# Antibody changes against a Pseudonocardiaceae SAP domain-containing protein

Target, a SAP domain-containing protein from Pseudonocardiaceae: MPEFEHIASGRRMTASGAEVEAAYEADGEWQRVQEPVKLTPKQQLQADAVALGLETEGTADELKARIGERLAVLREQAAELDIDGEDLSTVELAAAVDAALAK

Starting antibody Fv, numbered sequentially along each chain: VH: EVQLVESGGGLVQPGGSLRLSCAASGFPYDDIPRHWVRQAPGKGLEWVASIRFYDGKTSYADSVKGRFTISADTSKNTAYLQMNSLRAEDTAVYYCARREPSFDVSNVGLAYWGQGTLVTVSS VL: DIQMTQSPSSLSASVGDRVTITCRASQSIGNRLAWYQQKPGKAPKLLIYSASTLQSGVPSRFSGSRSGTDFTLTISSLQPEDFATYYCQQKEFRTLIITFGQGTKVEIK

This is the structural model for those sequences.
């Protein structure tokens, strides 16, 4: 029986019939689990850069530096905005800072 | 669903060392911080250490500072707990846990836990 | 360091009873509090996060509330499957430091 994964959480559910399977296929918050996605270290850096709104071109070292500079800025902004960002992922931190700035 | 699997527990003498692993599977890359929480037989939950994956920032309980080191290998989506100078009071089931992704910064709840791995420190 | 004082340490109750368990933080923690249920031989299960928000899949008889630094887990009508030990947990502001309460064992008569 096919599995579906909730995109934001990674939680998995098994579809127990064609109607349930079709419901998951149509739901934009779920995706069908296929073979595991295994990114190379550079591909992961590129995905992180995209999530942070950054350019993905360059070497792995250039990507690391670009991401690191962005995160340093985000952490400084979170401190100024009194946001508790210490246990957040990269995407969560960016979203929390962006939401606070839009107010 | 995120799945966390601890390994590396066992029997060790006082003063010895063990290295625990917490492997995450069932998803692509996930940089949400990892936490080690232990439970001595018949006792409550005790936080041990945490690591933030993307920059490696760590925090430790006073009871383990200087003896335990948490680390991560982000390419393997795996956190480690190096335990040195082990004592009888370190005997516990060691859990790896992490939070669900959330945009609520007050959400500090650990939604995902592994099955635990037993560490026994005994002569 | 923030201490979490949980009470009572144990209780016995009948099916259908209303059960309350409290945690007091030694300092303000805002809503950075979670509640867990743990059955023997199993990992803890998250019940409540952000002090009062019910985790997905948790029965609605569980609820959480906050008054200042006092936090309460309530089971409105105790069921036989609610026999377990319950823990509160906080995270200190702007740190990775986590603290659990001592636990409350709930026994069904």
């Amino acid at each position: 029986m096919p599995e579906f994964e909730h995109i934001a959480s990674g939680r998995r559910m098994t579809a127990s019939g064609a109607e349930v399977e079709a419901a998951y296929e149509a739901d934009g918050e779920w995706q069908r689990v296929q073979e595991p996605v295994k990114l190379t270290p550079k591909q992961q850096l590129q995905a992180d850069a995209v999530a942070l709104g950054l350019e993905t071109e360059g070497t792995a070292d250039e990507l690391k530096a670009r991401i690191g500079e962005r995160l340093a800025v985000l952490r400084e902004q979170a401190a100024e905005l009194d946001i508790d960002g210490e246990d957040l992922s990269t995407v969560e931190l960016a979203a929390a800072v962006d939401a606070a700035l839009a107010k | 669903e995120v799945q966390l699997v601890e390994s590396g527990g066992g029997l060790v003498q006082p003063g010895g060392s063990l290295r625990l692993s917490c492997a995450a599977s069932g998803f692509p890359y996930d940089d949400i911080p990892r936490h080690w929480v232990r439970q001595a037989p018949g006792k409550g939950l005790e936080w041990v250490a945490s690591i933030r994956f993307y920059d490696g920032k760590t925090s430790y309980a006073d009871s383990v500072k200087g003896r335990f080191t948490i680390s991560a290998d982000t390419s393997k989506n795996t956190a480690y707990l190096q335990m040195n100078s082990l004592r009888a009071e370190d005997t516990a089931v060691y859990y790896c846990a992490r939070r669900e992704p959330s945009f609520d910064v007050s959400n500090v709840g650990l939604a995902y836990w592994g099955q635990g791995t037993l560490v026994t420190v005994s002569s | 360091d923030i201490q979490m004082t949980q009470s009572p340490s144990s209780l016995s109750a009948s099916v259908g009873d209303r059960v309350t368990i409290t945690c007091r933080a030694s300092q303000s923690i805002g809503n950075r509090l979670a509640w867990y249920q743990q059955k023997p031989g199993k990992a803890p299960k998250l019940l409540i996060y952000s002090a009062s928000t019910l985790q997905s899949g948790v029965p609605s008889r569980f609820s959480g509330s906050r008054s200042g630094t006092d936090f309460t887990l309530t089971i409105s009508s105790l069921q036989p499957e609610d026999f377990a030990t319950y823990y509160c947990q906080q995270k200190e502001f702007r740190t990775l430091i986590i603290t659990f309460g001592q636990g409350t064992k709930v026994e069904i008569k």

All structures and binding effects described here are computed predictions, not experimental measurements.

## Step 1: heavy Tyr54 to Pro, heavy Tyr112 to Leu, light Lys91 to Arg

In the starting design, the initial incumbent, heavy Tyr54 (CDR-H2) rests against target Leu71, Ser89 and Thr90 and hydrogen-bonds to Arg75. Light Lys91 (CDR-L3) forms a salt bridge with target Asp84 and lies against Asp87. Heavy Tyr112 (CDR-H3) has no lasting contact.

The variant scores above the start and becomes the incumbent. The pose shifts: heavy Pro54 keeps only target Leu71, heavy Asp55 pairs with target Arg75, and heavy Leu112 stays out of contact. Light Arg91 bridges both target Asp84 and Asp87, as its broad guanidinium group allows. Better charge pairing may explain the gain, though no change is tested alone.

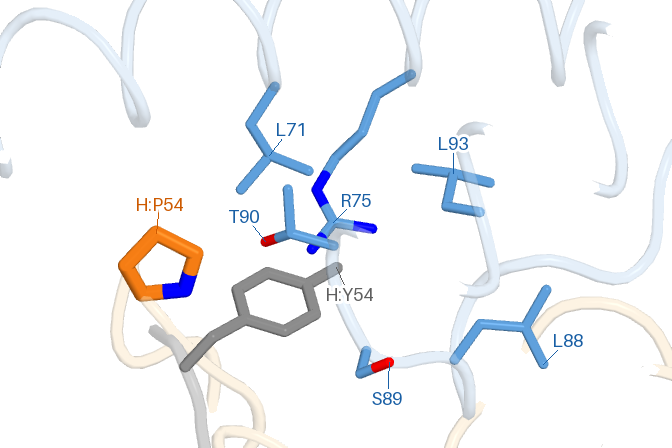
Heavy Tyr54 (old side chain, gray) to Pro (new, orange), with target residues in blue, including Leu71, Arg75, Ser89 and Thr90. In every panel, a dashed line is a polar contact in that particular model; the text counts only contacts that most of the models share.

## Step 2: heavy Ile32 to Tyr, Pro33 to Ala, Phe103 to Tyr

In CDR-H1, Ile32 grazes target Ser89 and Pro33 sits against target Asp87. Phe103, in CDR-H3, lies on Glu92 and Ala95 of a target helix.

This combination scores above the incumbent, and all three changes carry forward. Heavy Tyr32 fits against target Ser89 and Glu92 and hydrogen-bonds to the latter, while heavy Tyr103 retains the old ring's contacts. Heavy Ala33 only brushes target Asp87, which gains a hydrogen bond from heavy His35 but loses its salt bridges to heavy Arg99 and light Arg91. The tyrosine at heavy 32 plausibly helps by offering both a packing surface and a donor for the carboxylate.

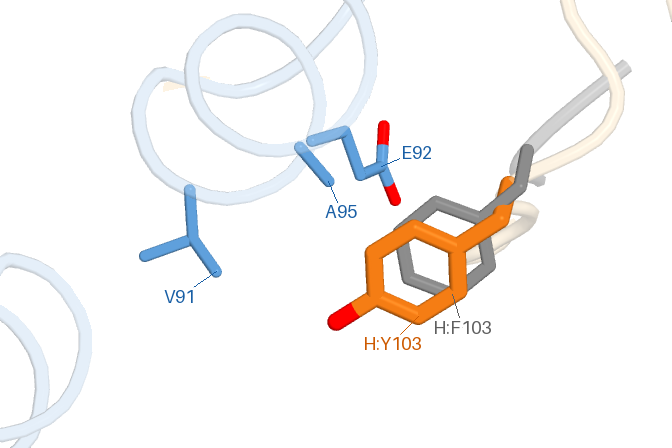
Heavy Phe103 to Tyr, with target Val91, Glu92 and Ala95.

## Step 3: heavy Pro28 to Asp, heavy Val108 to Thr, light Phe93 to Arg

Heavy Pro28 (CDR-H1) touches target Thr40 and Pro41, and heavy Val108 (CDR-H3) has no regular partner. Light Phe93 (CDR-L3) covers Asp82 and Asp84 in the target's acidic loop.

The result scores far below the incumbent. Light Arg93 makes a salt bridge with target Asp82, heavy Asp28 still meets target Pro41, and heavy Thr108 touches nothing consistently. However, light Arg94 loses its packing on target Ala79 and Ile83, and light Leu96 leaves target Asp87. The added charge pair may not make up for a looser CDR-L3 fit.

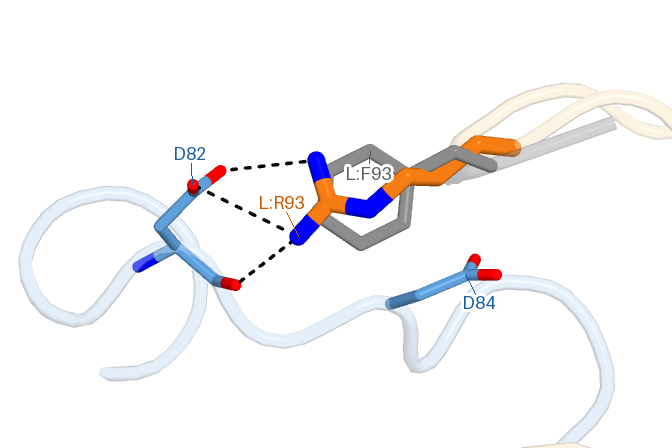
Light Phe93 to Arg, beside target Asp82 and Asp84.

## Step 4: heavy Asp31 to Pro, heavy Arg99 to Asn, light Phe93 to Gln

Heavy Asp31 (CDR-H1) contacts target Ser89 and hydrogen-bonds to Thr90, though it sits near the like-charged Asp48. Heavy Arg99 (CDR-H3) lies along target Asp87 and forms a salt bridge with Glu92. Light Phe93 rests on target Asp82 and Asp84.

With these changes the design scores far below the incumbent, and no reliable pose emerges. Proline lacks aspartate's hydrogen-bonding side chain, asparagine is short and neutral, and glutamine has no ring. Any of these losses could contribute.

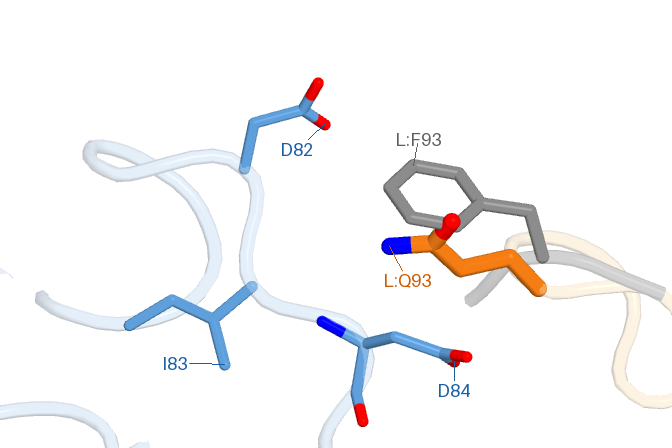
Light Phe93 to Gln, overlaid on the incumbent's pose near target Asp82, Ile83 and Asp84.

## Step 5: light Ser56 to Asn, Phe93 to Asn, Arg94 to Tyr

Ser56 (CDR-L2) makes no stable contact, while Phe93 covers target Asp82 and Asp84. Arg94 (CDR-L3) runs along target Ala79 and Asp82 to Asp84, with a salt bridge to Asp82 and hydrogen bonds to the Ile83 backbone and, through its own backbone, to Asp84.

The variant scores below the incumbent. In a shifted pose, light Asn56 remains free and light Asn93 only skims target Asp84. Light Tyr94 keeps target Ile83 and Asp84, including the backbone bond, but neither replacement in this loop holds Asp82. Thinner coverage of the acidic loop is a possible cause.

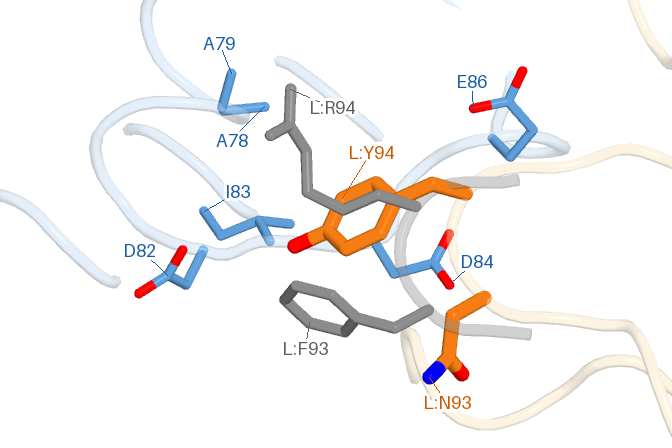
Light Arg94 to Tyr and Phe93 to Asn, with target Ala79, Asp82, Ile83 and Asp84.

## Step 6: heavy Val105 to Leu, light Glu92 to Phe, light Phe93 to Leu

Heavy Val105 (CDR-H3) lightly touches target Asp84, Leu88 and Ala96. Light Glu92 (CDR-L3) grazes target Asp84, next to light Phe93 on Asp82 and Asp84.

This set scores far below the incumbent, leaving the placement uncertain. Leucine keeps light 93 hydrophobic but lacks a flat face, and the two larger side chains might crowd the area around target Asp84. Their effects cannot be separated.

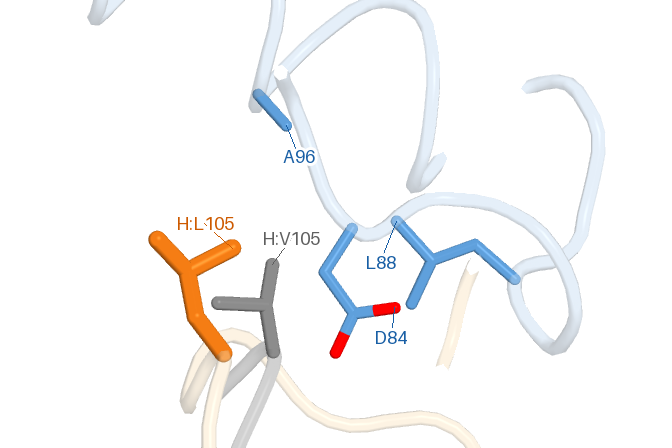
Heavy Val105 to Leu, overlaid on the incumbent's pose near target Asp84, Leu88 and Ala96.

## Step 7: heavy Phe27 to Tyr, Ser102 to Tyr, Tyr103 to Ser

Phe27 (CDR-H1) brushes target Gln44. In CDR-H3, the Ser102 backbone hydrogen-bonds to target Glu92, and Tyr103 lies on target Glu92 and Ala95.

The design scores below the incumbent. Heavy Tyr102 preserves the backbone bond and leans on target Glu92, but heavy Ser103 hardly reaches that residue and loses Ala95. Heavy Tyr27 has no persistent contact. A ring at heavy 102 seemingly does not replace the helix coverage from 103.

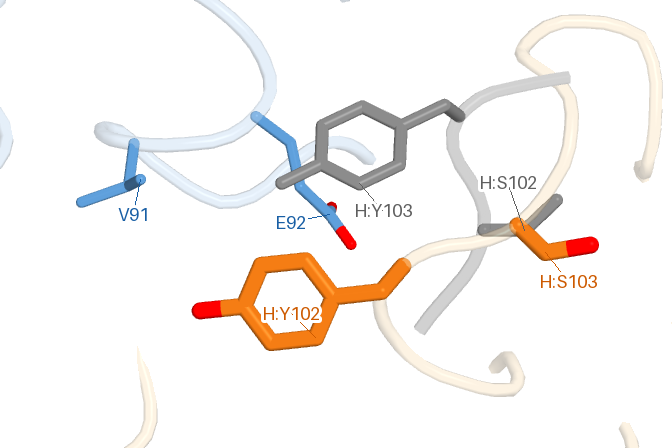
Heavy Tyr103 to Ser and Ser102 to Tyr near target Val91 and Glu92, with the old binder overlaid on the new pose.

## Step 8: heavy Tyr32 to Ile, heavy Leu112 to Tyr, light Arg94 to Leu

Heavy Tyr32 contacts target Ser89 and hydrogen-bonds to Glu92, whereas heavy Leu112 has no steady partner. Light Arg94 lines the target's acidic loop. Both heavy changes restore starting residues.

The variant scores far below the incumbent and has no dependable pose. Isoleucine cannot hydrogen-bond to target Glu92 as tyrosine does, and leucine cannot pair with target Asp82. Replacing two polar side chains with hydrophobic ones may suit this acidic surface poorly.

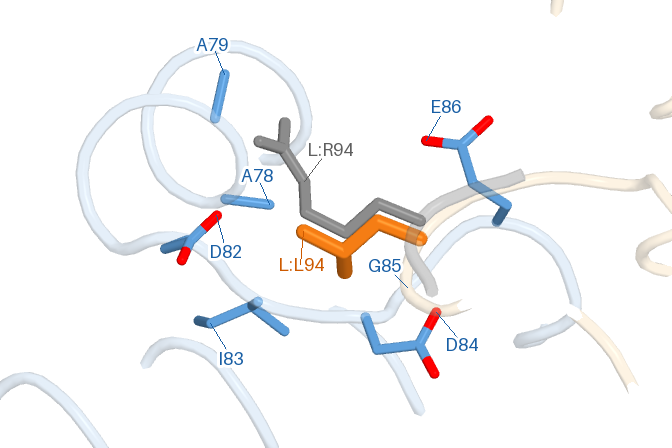
Light Arg94 to Leu, overlaid on the incumbent's pose near target Ala79, Asp82, Ile83 and Asp84.

## Step 9: heavy Arg99 to Tyr

Arg99 rests against target Asp87 and pairs with target Glu92.

On its own, this change scores far below the incumbent, with no trustworthy pose. Tyrosine offers bulk and a hydrogen-bond donor but no positive charge, which suggests that those features are insufficient between two carboxylates.

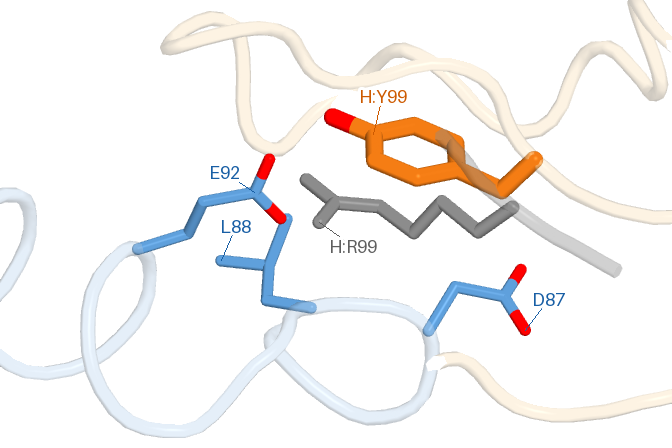
Heavy Arg99 to Tyr, with target Asp87, Leu88 and Glu92.

## Step 10: heavy Arg99 to His

The same arginine, spanning target Asp87 and Glu92, becomes histidine.

This variant also scores far below the incumbent and cannot be placed with confidence. Histidine is shorter and mostly uncharged at neutral pH. Together with the tyrosine result, this points to a need for arginine's reach, its charge or both.

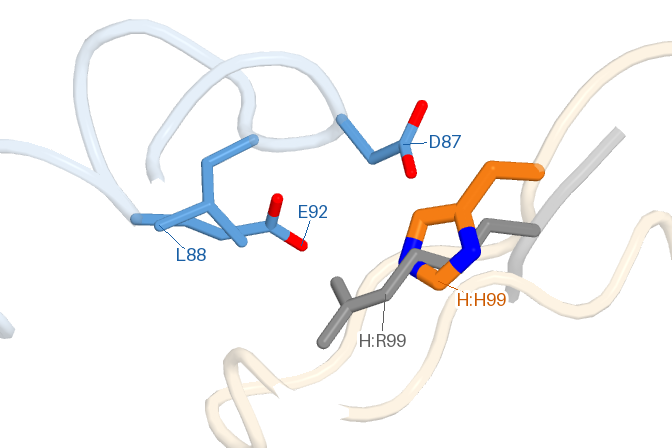
Heavy Arg99 to His, with target Asp87, Leu88 and Glu92.

## Step 11: heavy Pro28 to Asp, heavy Lys57 to Gly, light Arg94 to Gly

Heavy Pro28 touches target Thr40 and Pro41. Heavy Lys57 (CDR-H2) forms a salt bridge with target Glu86, and light Arg94 forms one with target Asp82 while lining that loop.

The design scores about level with the incumbent, which stays. Heavy Asp28 grazes target Leu39, heavy Gly57 loses contact, and light Gly94 keeps just the backbone bond to target Asp84. Light Arg91 regains its salt bridge with target Asp87 and heavy Asp55 meets target Leu71, perhaps compensating.

Neither removed salt bridge appears essential, so the drops in steps 5 and 8 cannot simply be attributed to losing light Arg94. Heavy Asp28 is tolerated here too, which casts more suspicion on the other changes in step 3.

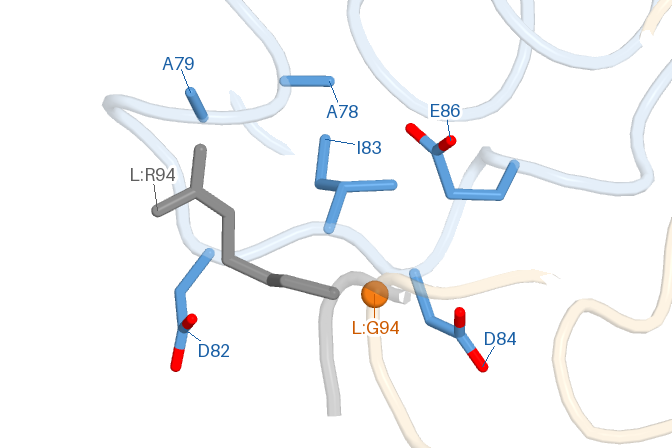
Light Arg94 to Gly, with target Ala79, Asp82, Ile83 and Asp84.

## Step 12: heavy Tyr32 to Trp, heavy Ser102 to Gly, light Phe93 to Trp

Heavy Tyr32 sits against target Ser89 and, like the heavy Ser102 backbone, hydrogen-bonds to target Glu92. Light Phe93 covers target Asp82 and Asp84.

The trio scores far below the incumbent, and its pose is unresolved. Although both aromatic positions stay aromatic, tryptophan may be too large at either, and glycine could loosen CDR-H3.

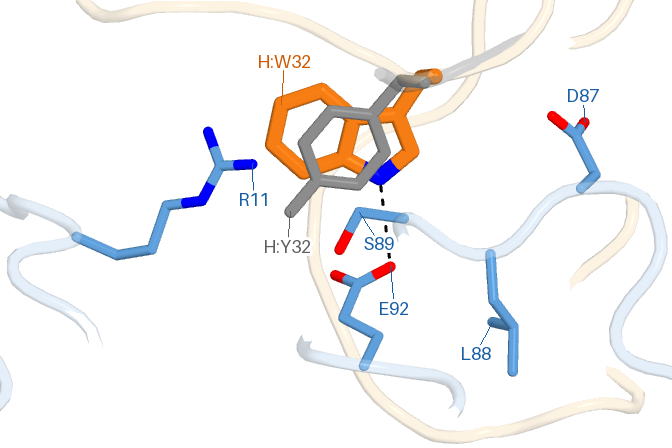
Heavy Tyr32 to Trp, with target Asp87, Leu88, Ser89 and Glu92.

## Step 13: heavy Ala33 to Leu, Asp55 to His, Arg99 to Ser

Ala33 brushes target Asp87, Asp55 (CDR-H2) pairs with target Arg75, and Arg99 reaches target Asp87 and Glu92.

Scoring far below the incumbent, the variant yields no credible pose. Losing heavy Arg99 could be enough, given steps 9 and 10. Histidine also gives up the charge facing target Arg75, and leucine may crowd target Asp87.

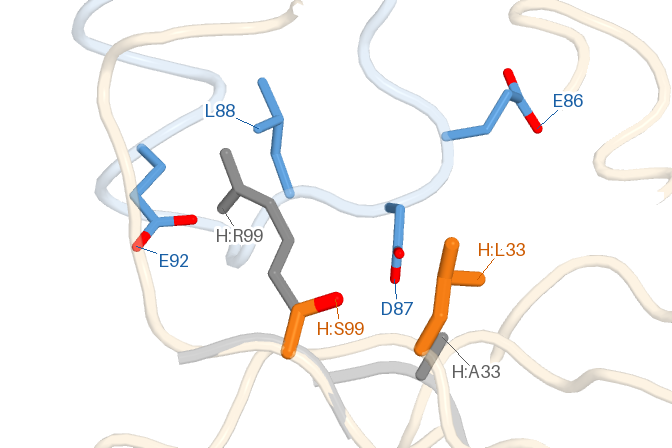
Heavy Arg99 to Ser and Ala33 to Leu, overlaid on the incumbent's pose near target Glu86, Asp87, Leu88 and Glu92.

## Step 14: heavy Ala33 to Tyr, heavy Tyr103 to Arg, light Arg94 to Thr

Heavy Ala33 just reaches target Asp87, heavy Tyr103 lies on target Glu92 and Ala95, and light Arg94 follows the acidic loop.

Again the design scores far below the incumbent, without a convincing pose. Tyrosine may not fit at heavy 33, and arginine at heavy 103 sacrifices the ring, despite complementing target Glu92 in charge. Threonine's part is unclear, since light 94 tolerates glycine in step 11.

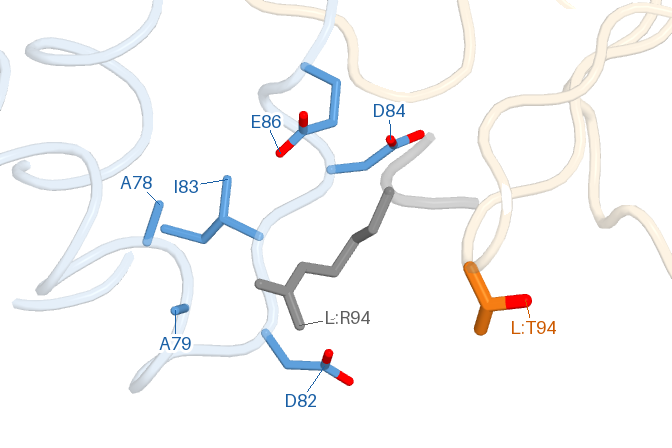
Light Arg94 to Thr, overlaid on the incumbent's pose near target Ala79, Asp82, Ile83 and Asp84.

## Step 15: heavy Pro28 to Phe

Pro28, in CDR-H1, rests on target Thr40 and Pro41.

This single change scores above the incumbent and is kept. Heavy Phe28 only skims target Pro41 and Gln44, so its own contacts do not explain the gain. The heavy Ala33 backbone gains a hydrogen bond to target Asp87, while light Arg91 stops packing there. Removing proline's constraint may let CDR-H1 settle differently.

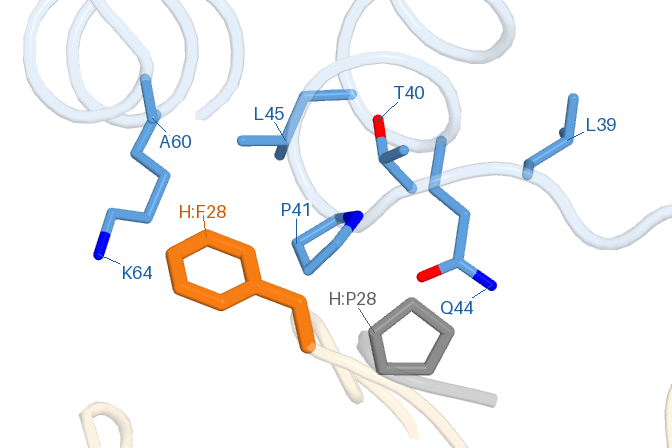
Heavy Pro28 to Phe, with target Thr40, Pro41, Gln44 and Leu45.

## The final design

The best design combines steps 1, 2 and 15: heavy Phe28, Tyr32, Ala33, Pro54, Tyr103 and Leu112, with light Arg91. It scores far above the start, and its predicted interface is moderately confident.

Final sequence: VH: EVQLVESGGGLVQPGGSLRLSCAASGFFYDDYARHWVRQAPGKGLEWVASIRFPDGKTSYADSVKGRFTISADTSKNTAYLQMNSLRAEDTAVYYCARREPSYDVSNVGLALWGQGTLVTVSS VL: DIQMTQSPSSLSASVGDRVTITCRASQSIGNRLAWYQQKPGKAPKLLIYSASTLQSGVPSRFSGSRSGTDFTLTISSLQPEDFATYYCQQREFRTLIITFGQGTKVEIK

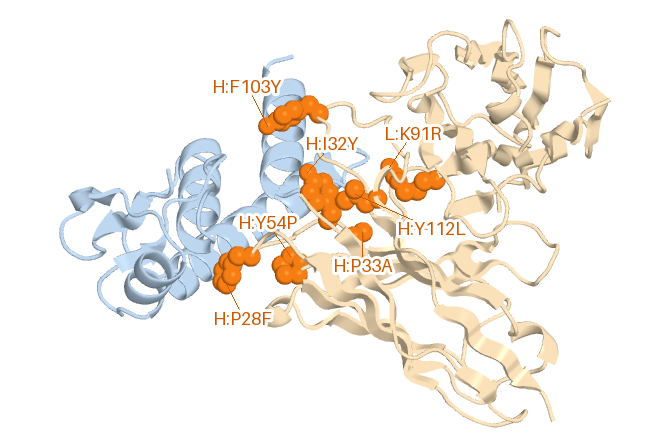
The final complex, with the target in pale blue, the binder in pale orange and side chains that differ from the start as orange spheres.

## What this target wants from a binder

The predictions favor a binder that meets the target's acidic stretch from Asp82 to Glu92 with well-placed positive charges, hydrogen-bond donors and aromatic rings. The clearest requirement is heavy Arg99, against target Asp87 and paired with Glu92. Around it, the preferred design has heavy Tyr32 bonding to target Glu92, a ring at heavy 103 over target Glu92 and Ala95, and a small residue at heavy 33 beside target Asp87. Heavy Asp31 bonds to target Thr90, and heavy Asp55 answers target Arg75. At the edge, phenylalanine is favored over proline at heavy 28.

On the light chain, the predictions favor Arg91 paired with target Asp84 and Phe93 over target Asp82 and Asp84. Every variant replacing that phenylalanine scores below the incumbent, though always alongside other changes. The light 94 backbone bonds to target Asp84, while its side chain and that of heavy Lys57 appear more negotiable.

The models argue most firmly against replacing heavy Arg99. More tentatively, they disfavor bulk at heavy 33, swapping heavy Tyr32 or light Phe93 for tryptophan, and trading the rings at light 93 or heavy 103 for small polar residues or extra positive charge.